Mutational analysis of a minibinder against a DUF3261 domain-containing protein

The target, a DUF3261 domain-containing protein from Oceanispirochaeta sp. M1, has the sequence: MFSCTSVKKTDDEIKPVVYITDDIQLELPDLELLDENLEMQQIIDGRYKDKTYTMPAYLLLNRQEISIVVFTALGNTVYELYYSGGEVKSSGLSSVVISNPLYMIADLQFCYYPEDSLKEIMDDAGIRMEVQTLEGGWTRQFFADDDLIIEIKRVNNILEYTNYLRDYSYRIEEYPV

The starting minibinder, of 73 residues, has the sequence: QDDDDDHSFSEYMREKLRKNADRFRKILREHYGDEYEEMLEAAENGDFDVILKEIQAIVNFFAQFLPDFDRNQ

Predicted complex (target, then binder):
């Protein structure tokens, strides 16, 4: 316990982590890095391996919180997720089967955080982030040792997130409120 | 502690969903097409298996891939 390893600035904020690869931990970015308030209805078409699911959702994302509700097409709530102050709370029928909801928070942050903030965070973790401008949108590609692990493509109101490392994807139709 | 946070979150989001319900139903109808009308008809006829199947699919989606990310590697 050589206390010299604790020369951190006196920031008491908790910074949760996820494994962006099996070997690399990533500290989740602070909510204060968000530069806009986003509130939208979403239709999320998720794929995991060869299975697909459609998940209507409502997202609130700003400097104070990330909140998302997932529900059925007829409006029955399935899952509620709230993230603020470095802590996550979840409820609903899915909450008992989701072992680490921080991965959903991380995915949302990769999609919606400002590019420059994400680049800095990824550089610090040793993940190379490349961005391209498209007509009506952009792409974000994340590389670990030249392997493309995550790709996000947004064109107009369609955002496509693909995690190649873990074989899942989301296609999100965005409807801002 | 828990009660305050859970209570405030759920009521806040439910109010947002309620305020936007008509718009959201229009979006869902456009996205699902005939499938949406079939879901509505099934529920009106008391066939709630459609809703339970959708809930089960969403739960299975979250259960099947998220827990493995932290495992042993």
């Amino acid at each position: 316990m050589f206390s010299c390893t604790s020369v951190k600035k006196t920031d008491d904020e908790i910074k949760p982590v996820v494994y962006i690869t099996d070997d690399i931990q990533l500290e989740l970015p602070d909510l204060e890095l968000l530069d806009e308030n986003l509130e939208m209805q979403q239709i999320i078409d998720g794929r995991y391996k060869d299975k697909t699911y459609t998940m209507p959702a409502y997202l609130l994302l700003n400097r104070q919180e990330i909140s998302i509700v997932v529900f059925t097409a007829l409006g029955n709530t399935v899952y509620e997720l709230y993230y603020s102050g470095g802590e996550v709370k979840s409820s609903g029928l899915s909450s008992v089967v989701i072992s680490n909801p921080l991965y959903m928070i991380a995915d949302l942050q990769f999609c919606y955080y400002p590019e420059d903030s994400l680049k800095e965070i990824m550089d610090d973790a040793g993940i190379r982030m490349e961005v391209q401008t498209l007509e009506g949108g952009w792409t974000r590609q994340f590389f670990a040792d030249d392997d493309l692990i995550i790709e996000i493509k947004r064109v107009n109101n369609i955002l496509e997130y693909t995690n190649y490392l873990r074989d899942y994807s989301y296609r999100i139709e965005e409807y801002p409120v | 502690q828990d009660d305050d946070d859970d209570h405030s979150f759920s009521e806040y989001m439910r109010e947002k969903l309620r305020k936007n319900a008509d718009r959201f139903r229009k979006i869902l109808r456009e996205h699902y097409g005939d499938e949406y009308e079939e879901m509505l008809e099934a529920a009106e006829n008391g066939d709630f298996d459609v809703i339970l199947k959708e809930i089960q699919a969403i739960v299975n989606f979250f259960a099947q891939f998220l827990p493995d990310f932290d495992r042993n590697q």

The site consists mainly of target strands and their adjoining loops. The binder's first helix lies across target Tyr58, Phe71 and Pro56, its second meets the loop bearing Ala73 and Leu74, and its third extends past target Tyr53 and Met55 toward Tyr103. All structures and outcomes here are computed, and remain plausible predictions untested by experiment. Mutations are always in the binder, and each mutant is compared with the parent sequence, the best design up to that point.

Phe61Asp with Phe69Ala is predicted to be severely damaging. In the parent's third helix, Phe61 rests against target Gly46, Arg47, Tyr48, Tyr53 and Met55, and Phe69 against target Tyr103, Arg166 and Tyr168. The mutant cannot be placed reliably. Losing both rings and putting a charge against a largely nonpolar surface are likely causes, though their shares are unknown.

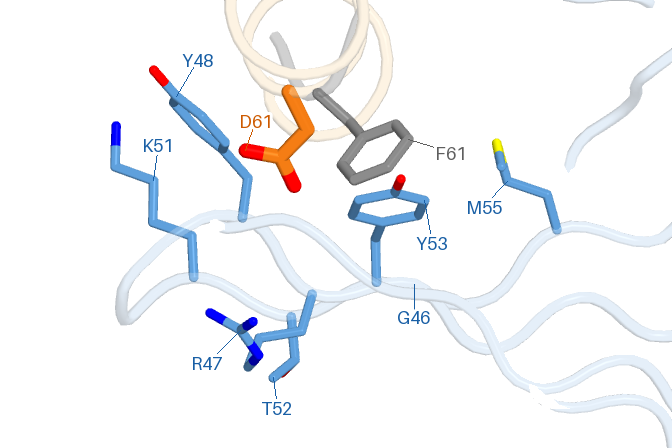
Phe61Asp beside target Tyr48, Tyr53 and Met55, with the old side chain gray, the new one orange and target residues blue. Throughout, dashed lines are the polar contacts of just the one model drawn; the text goes by what most predictions agree on, which may be fewer bonds.

Tyr12Lys and Leu17Lys, in the first helix, leave predicted affinity essentially unchanged. Position 12 exchanges contact with target Leu60 for a salt bridge to Glu65. Lys17 loses target Tyr58 but keeps Phe71 and hydrogen-bonds to the Gly75 backbone. Lysine's long aliphatic stem may preserve some packing while its tip finds polar partners.

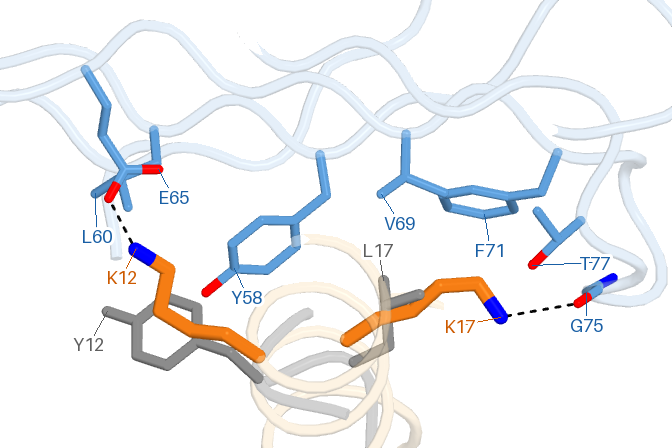
Leu17Lys and Tyr12Lys with target Tyr58, Leu60, Glu65, Phe71 and Gly75.

With Arg23Lys and Phe24Pro, the modelled interface deteriorates. Arg23 originally hydrogen-bonds to the backbone of target Pro176, while Phe24 lies on target Gln41, Pro56 and Phe71. No dependable arrangement emerges for the mutant. Proline removes the ring and probably distorts the first helix, although the shorter lysine could also contribute.

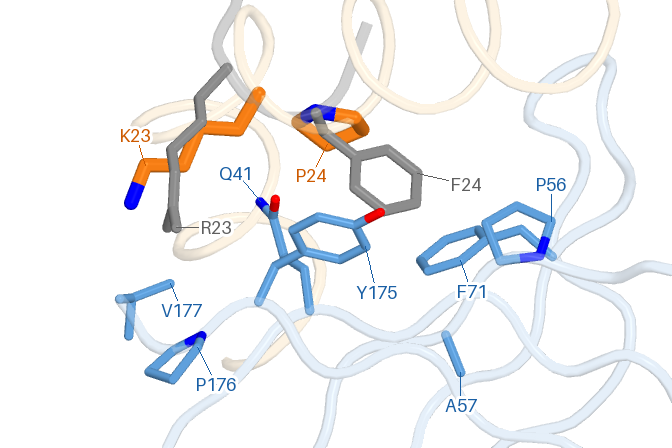
Phe24Pro and Arg23Lys with target Gln41, Pro56, Phe71 and Pro176.

Predicted affinity decreases sharply for the combination of Phe24Tyr, Ile58Glu, Phe65Ser and Asp70Glu. Besides Phe24, this alters three contacts of the third helix: Ile58 with target Met55 and Val78, Phe65 with target Tyr48 and Tyr168, and Asp70 with target Asn100 and Tyr103. The mutant's position is uncertain. Burying glutamate and shrinking a ring to serine seem likelier liabilities than the two conservative mutations.

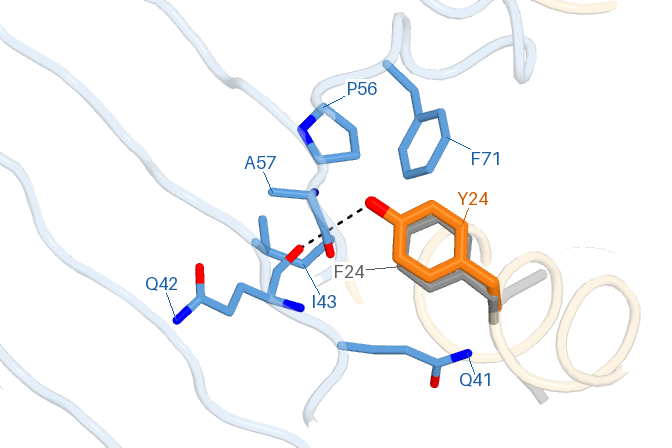
Phe24Tyr with target Gln41, Pro56 and Phe71.

Met13Gln and Glu54Gln are predicted to be tolerated together. In the first helix, Gln13 retains target Tyr58 and touches Leu60 instead of Val69. In the third, Gln54 keeps both the contact with target Thr72 and the hydrogen bond to the Ala73 backbone, suggesting that position 54 needs no negative charge.

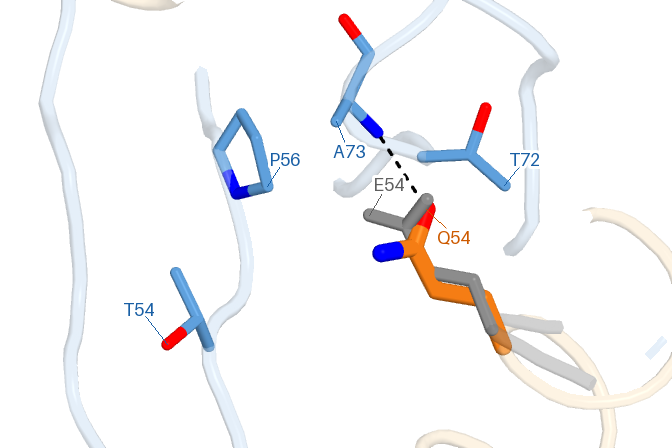
Glu54Gln with target Thr72 and Ala73.

The modelled interface deteriorates greatly under Phe9Leu, Ala57Ile, Phe61Asp and Phe65Tyr, and the binder's placement becomes unreliable. In the parent, Phe9 reaches from the amino-terminal loop to target Ser67, Glu80, Leu81 and Tyr82, and Ala57 sits against target Tyr53. Both severely impaired mutants containing Asp61 lack the ring beside target Tyr53 and Met55, which implicates that mutation without isolating it.

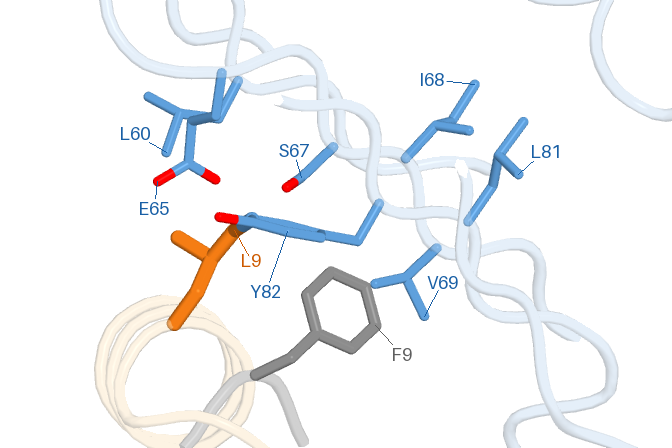
Phe9Leu with target Ser67, Leu81 and Tyr82.

Phe24Leu with Gln64Glu makes little difference to predicted affinity. Leu24 gives up target Pro56 but still covers Gln41 and Phe71. On the third helix, Glu64 stays against target Tyr48 and adds a salt bridge to Lys51. An aliphatic residue thus appears adequate at position 24, unless the new charge pair masks a loss.

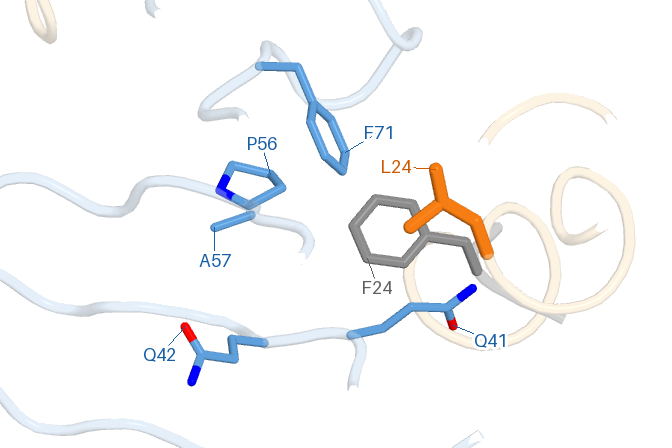
Phe24Leu with target Gln41, Pro56 and Phe71.

The pair Tyr12Arg and Arg14Gln is predicted to be advantageous. Arg12 leaves target Leu60 to form a salt bridge with Glu65, while Gln14 replaces a salt bridge to target Glu80 with hydrogen bonds to Thr77 and Glu80. Because Lys12 made the same bridge in a mutant with no net gain, that bridge alone may not explain the result. Both mutations enter the parent sequence.

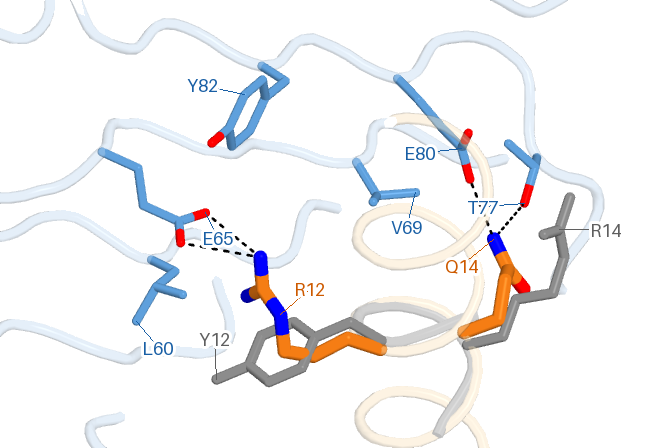
Tyr12Arg and Arg14Gln with target Leu60, Glu65, Thr77 and Glu80.

Together, Ile27Phe, Tyr36Pro, Ile55Leu and Phe62Tyr cause a large decrease in predicted affinity. The original residues span all three helices: Ile27 contacts target Ile43 and Tyr175, Tyr36 meets Ala73, Ile55 meets Val78 and Leu93, and Phe62 meets Met55, Ile98 and Met104. The model cannot settle on a complex. Crowding at 27, a helix-disturbing proline or a buried hydroxyl at 62 could each be responsible.

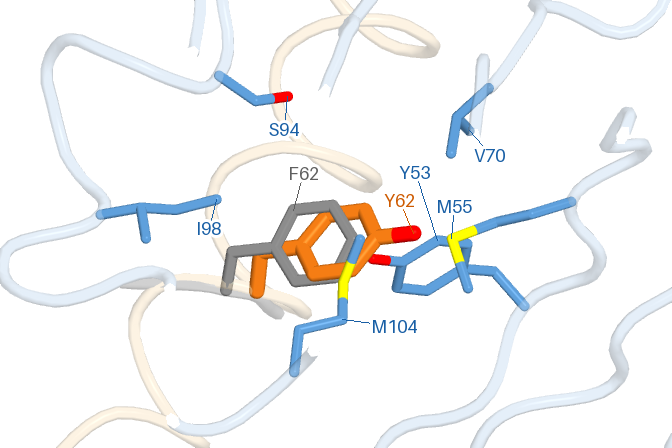
Phe62Tyr with target Met55, Ile98 and Met104.

The modelled interface is about as good as the parent's after Ile27Val, Glu54Asp, Leu66Ala and Asp68Glu. Val27 still reaches target Ile43 and Tyr175, and Asp54 preserves the hydrogen bond to the target Ala73 backbone. Position 66 only grazes the target before and after, and position 68 has no persistent partner, so little appears to be sacrificed.

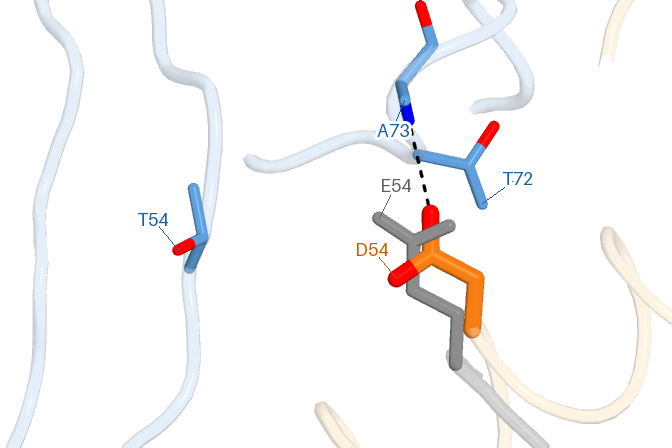
Glu54Asp with target Thr72 and Ala73.

His7Ser is predicted to be tolerated, with no appreciable gain. Neither side chain engages the target consistently from this position in the amino-terminal loop.

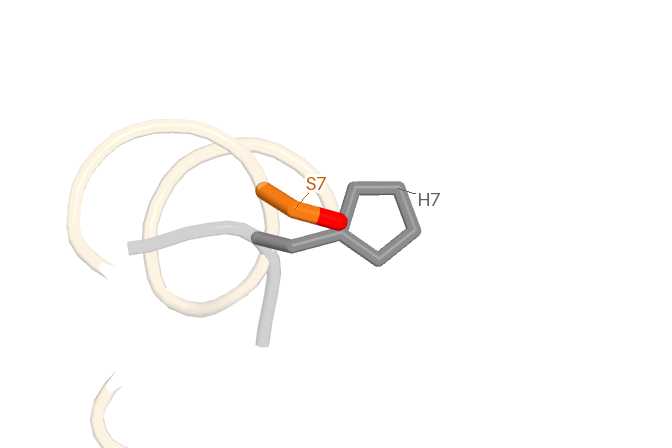
His7Ser, with no target residue near enough to be drawn.

Predicted affinity increases with Lys16Ser. In the first helix, serine replaces the salt bridge to target Glu39 with a hydrogen bond and remains against Tyr58. Nearby, binder Ser8 and the Phe9 backbone take over hydrogen bonding to target Glu80 from Ser10 and Gln14, and Phe9 gains target Ser91. The smaller side chain may let this end of the binder seat more favorably. Ser16 is carried forward.

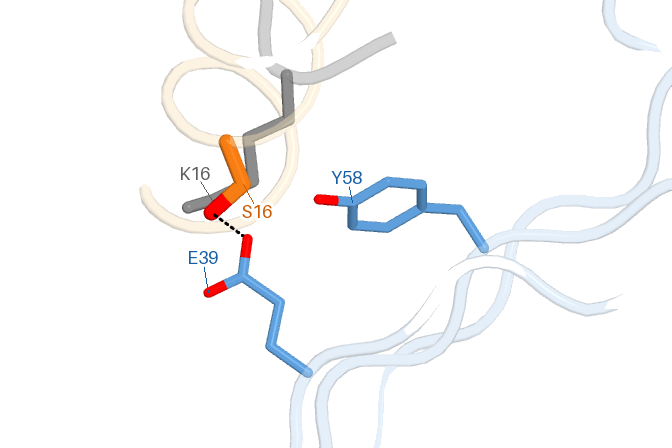
Lys16Ser with target Glu39 and Tyr58.

Ile51Met with Phe65Met, both in the third helix, is predicted to be damaging. Position 51 shifts from target Leu74 to the polar Asn76. Met65 still touches target Tyr48 and Tyr168, but a flexible chain may fit these rings less well than phenylalanine does. The bonds from binder Ser8 and Phe9 to target Glu80 also disappear, so the cause is ambiguous.

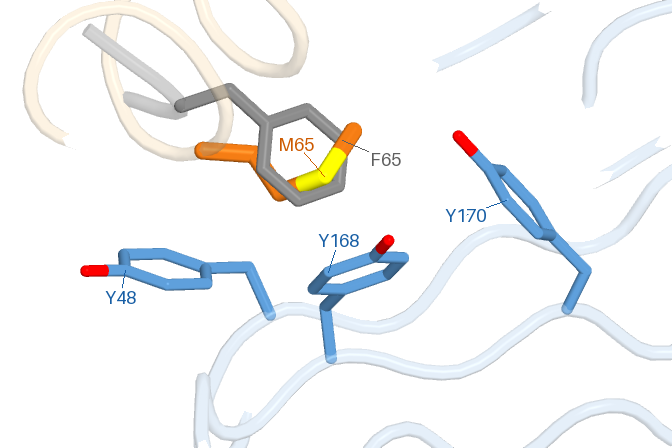
Phe65Met with target Tyr48, Tyr168 and Tyr170.

For Leu17Val, Ala57Ile, Phe61Asn and Phe62Met, predicted affinity decreases. Val17 keeps target Tyr58 and Phe71, Met62 keeps Met55, Ile98 and Met104, and Ile57 only brushes Tyr53. Asn61, however, retains just target Tyr53 from the broad surface that phenylalanine covered. As with aspartate, a small polar residue seems a poor substitute here, although the binder again loses its Ser8 and Phe9 bonds to target Glu80.

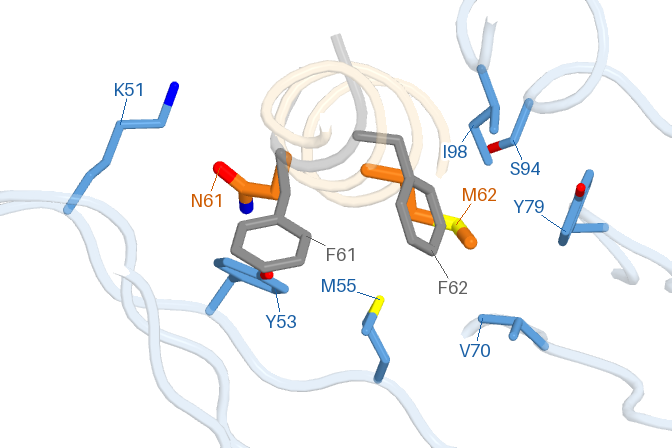
Phe62Met and Phe61Asn with target Tyr53, Met55, Val70 and Ile98.

With Asp2Ile, Tyr32Phe, Val59Arg and Asp68Ala, the modelled interface improves. Phe32, in the first helix, adds target Ile43 and Thr54 to its contacts with Pro56 and Ala73, perhaps fitting more closely without the hydroxyl. In the third helix, Arg59 trades packing against target Leu93, Ser94 and Val97 for a hydrogen bond to the Gly92 backbone. Ala68 comes into faint contact with target Tyr48 and Arg166, and position 2 remains unengaged. No single mutation can be credited, and all are retained.

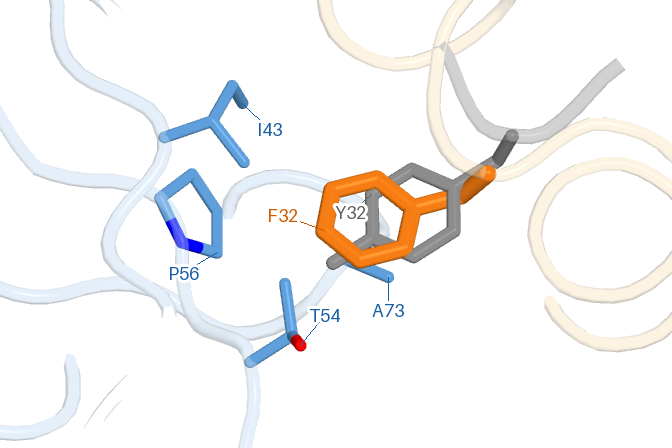
Tyr32Phe with target Ile43, Thr54, Pro56 and Ala73.

The best design overall therefore carries Asp2Ile, Tyr12Arg, Arg14Gln, Lys16Ser, Tyr32Phe, Val59Arg and Asp68Ala. Its interface is modelled with confidence and is predicted to be far better than the starting one. Its sequence is: QIDDDDHSFSERMQESLRKNADRFRKILREHFGDEYEEMLEAAENGDFDVILKEIQAIRNFFAQFLPAFDRNQ

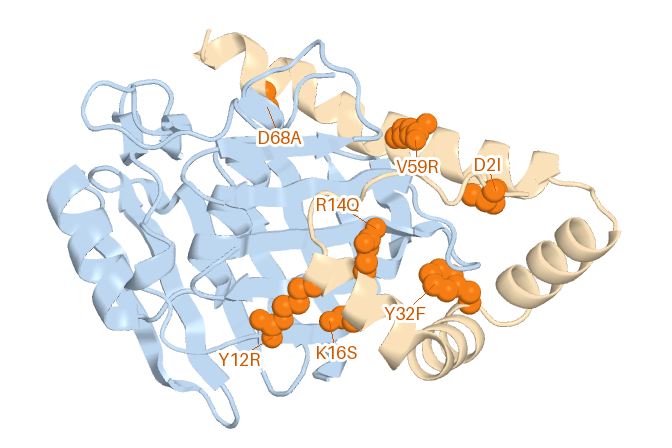
The final complex, with the target pale blue, the binder pale orange and side chains that differ from the start as orange spheres.

The predictions favor a binder that covers two hydrophobic regions. Along the third helix, they favor phenylalanine at 61 against target Tyr53 and Met55, supported by Ile58, Phe62 and, beside target Tyr48 and Tyr168, Phe65. Along the first, they favor phenylalanine or leucine at 24, isoleucine or valine at 27 and phenylalanine at 32, over target Phe71, Tyr175, Pro56 and Ile43.

At the margins, the predictions favor serine at 16 beside target Glu39, the only gain traced to one mutation, and a polar residue at 54 that can bond to the target Ala73 backbone. Arg12, Gln14 and Arg59 are supported only in combination, while positions 7 and 68 appear permissive. The predictions disfavor prolines in the helices and small polar or acidic residues at 58, 61 and 65, though that evidence also comes from combined mutations.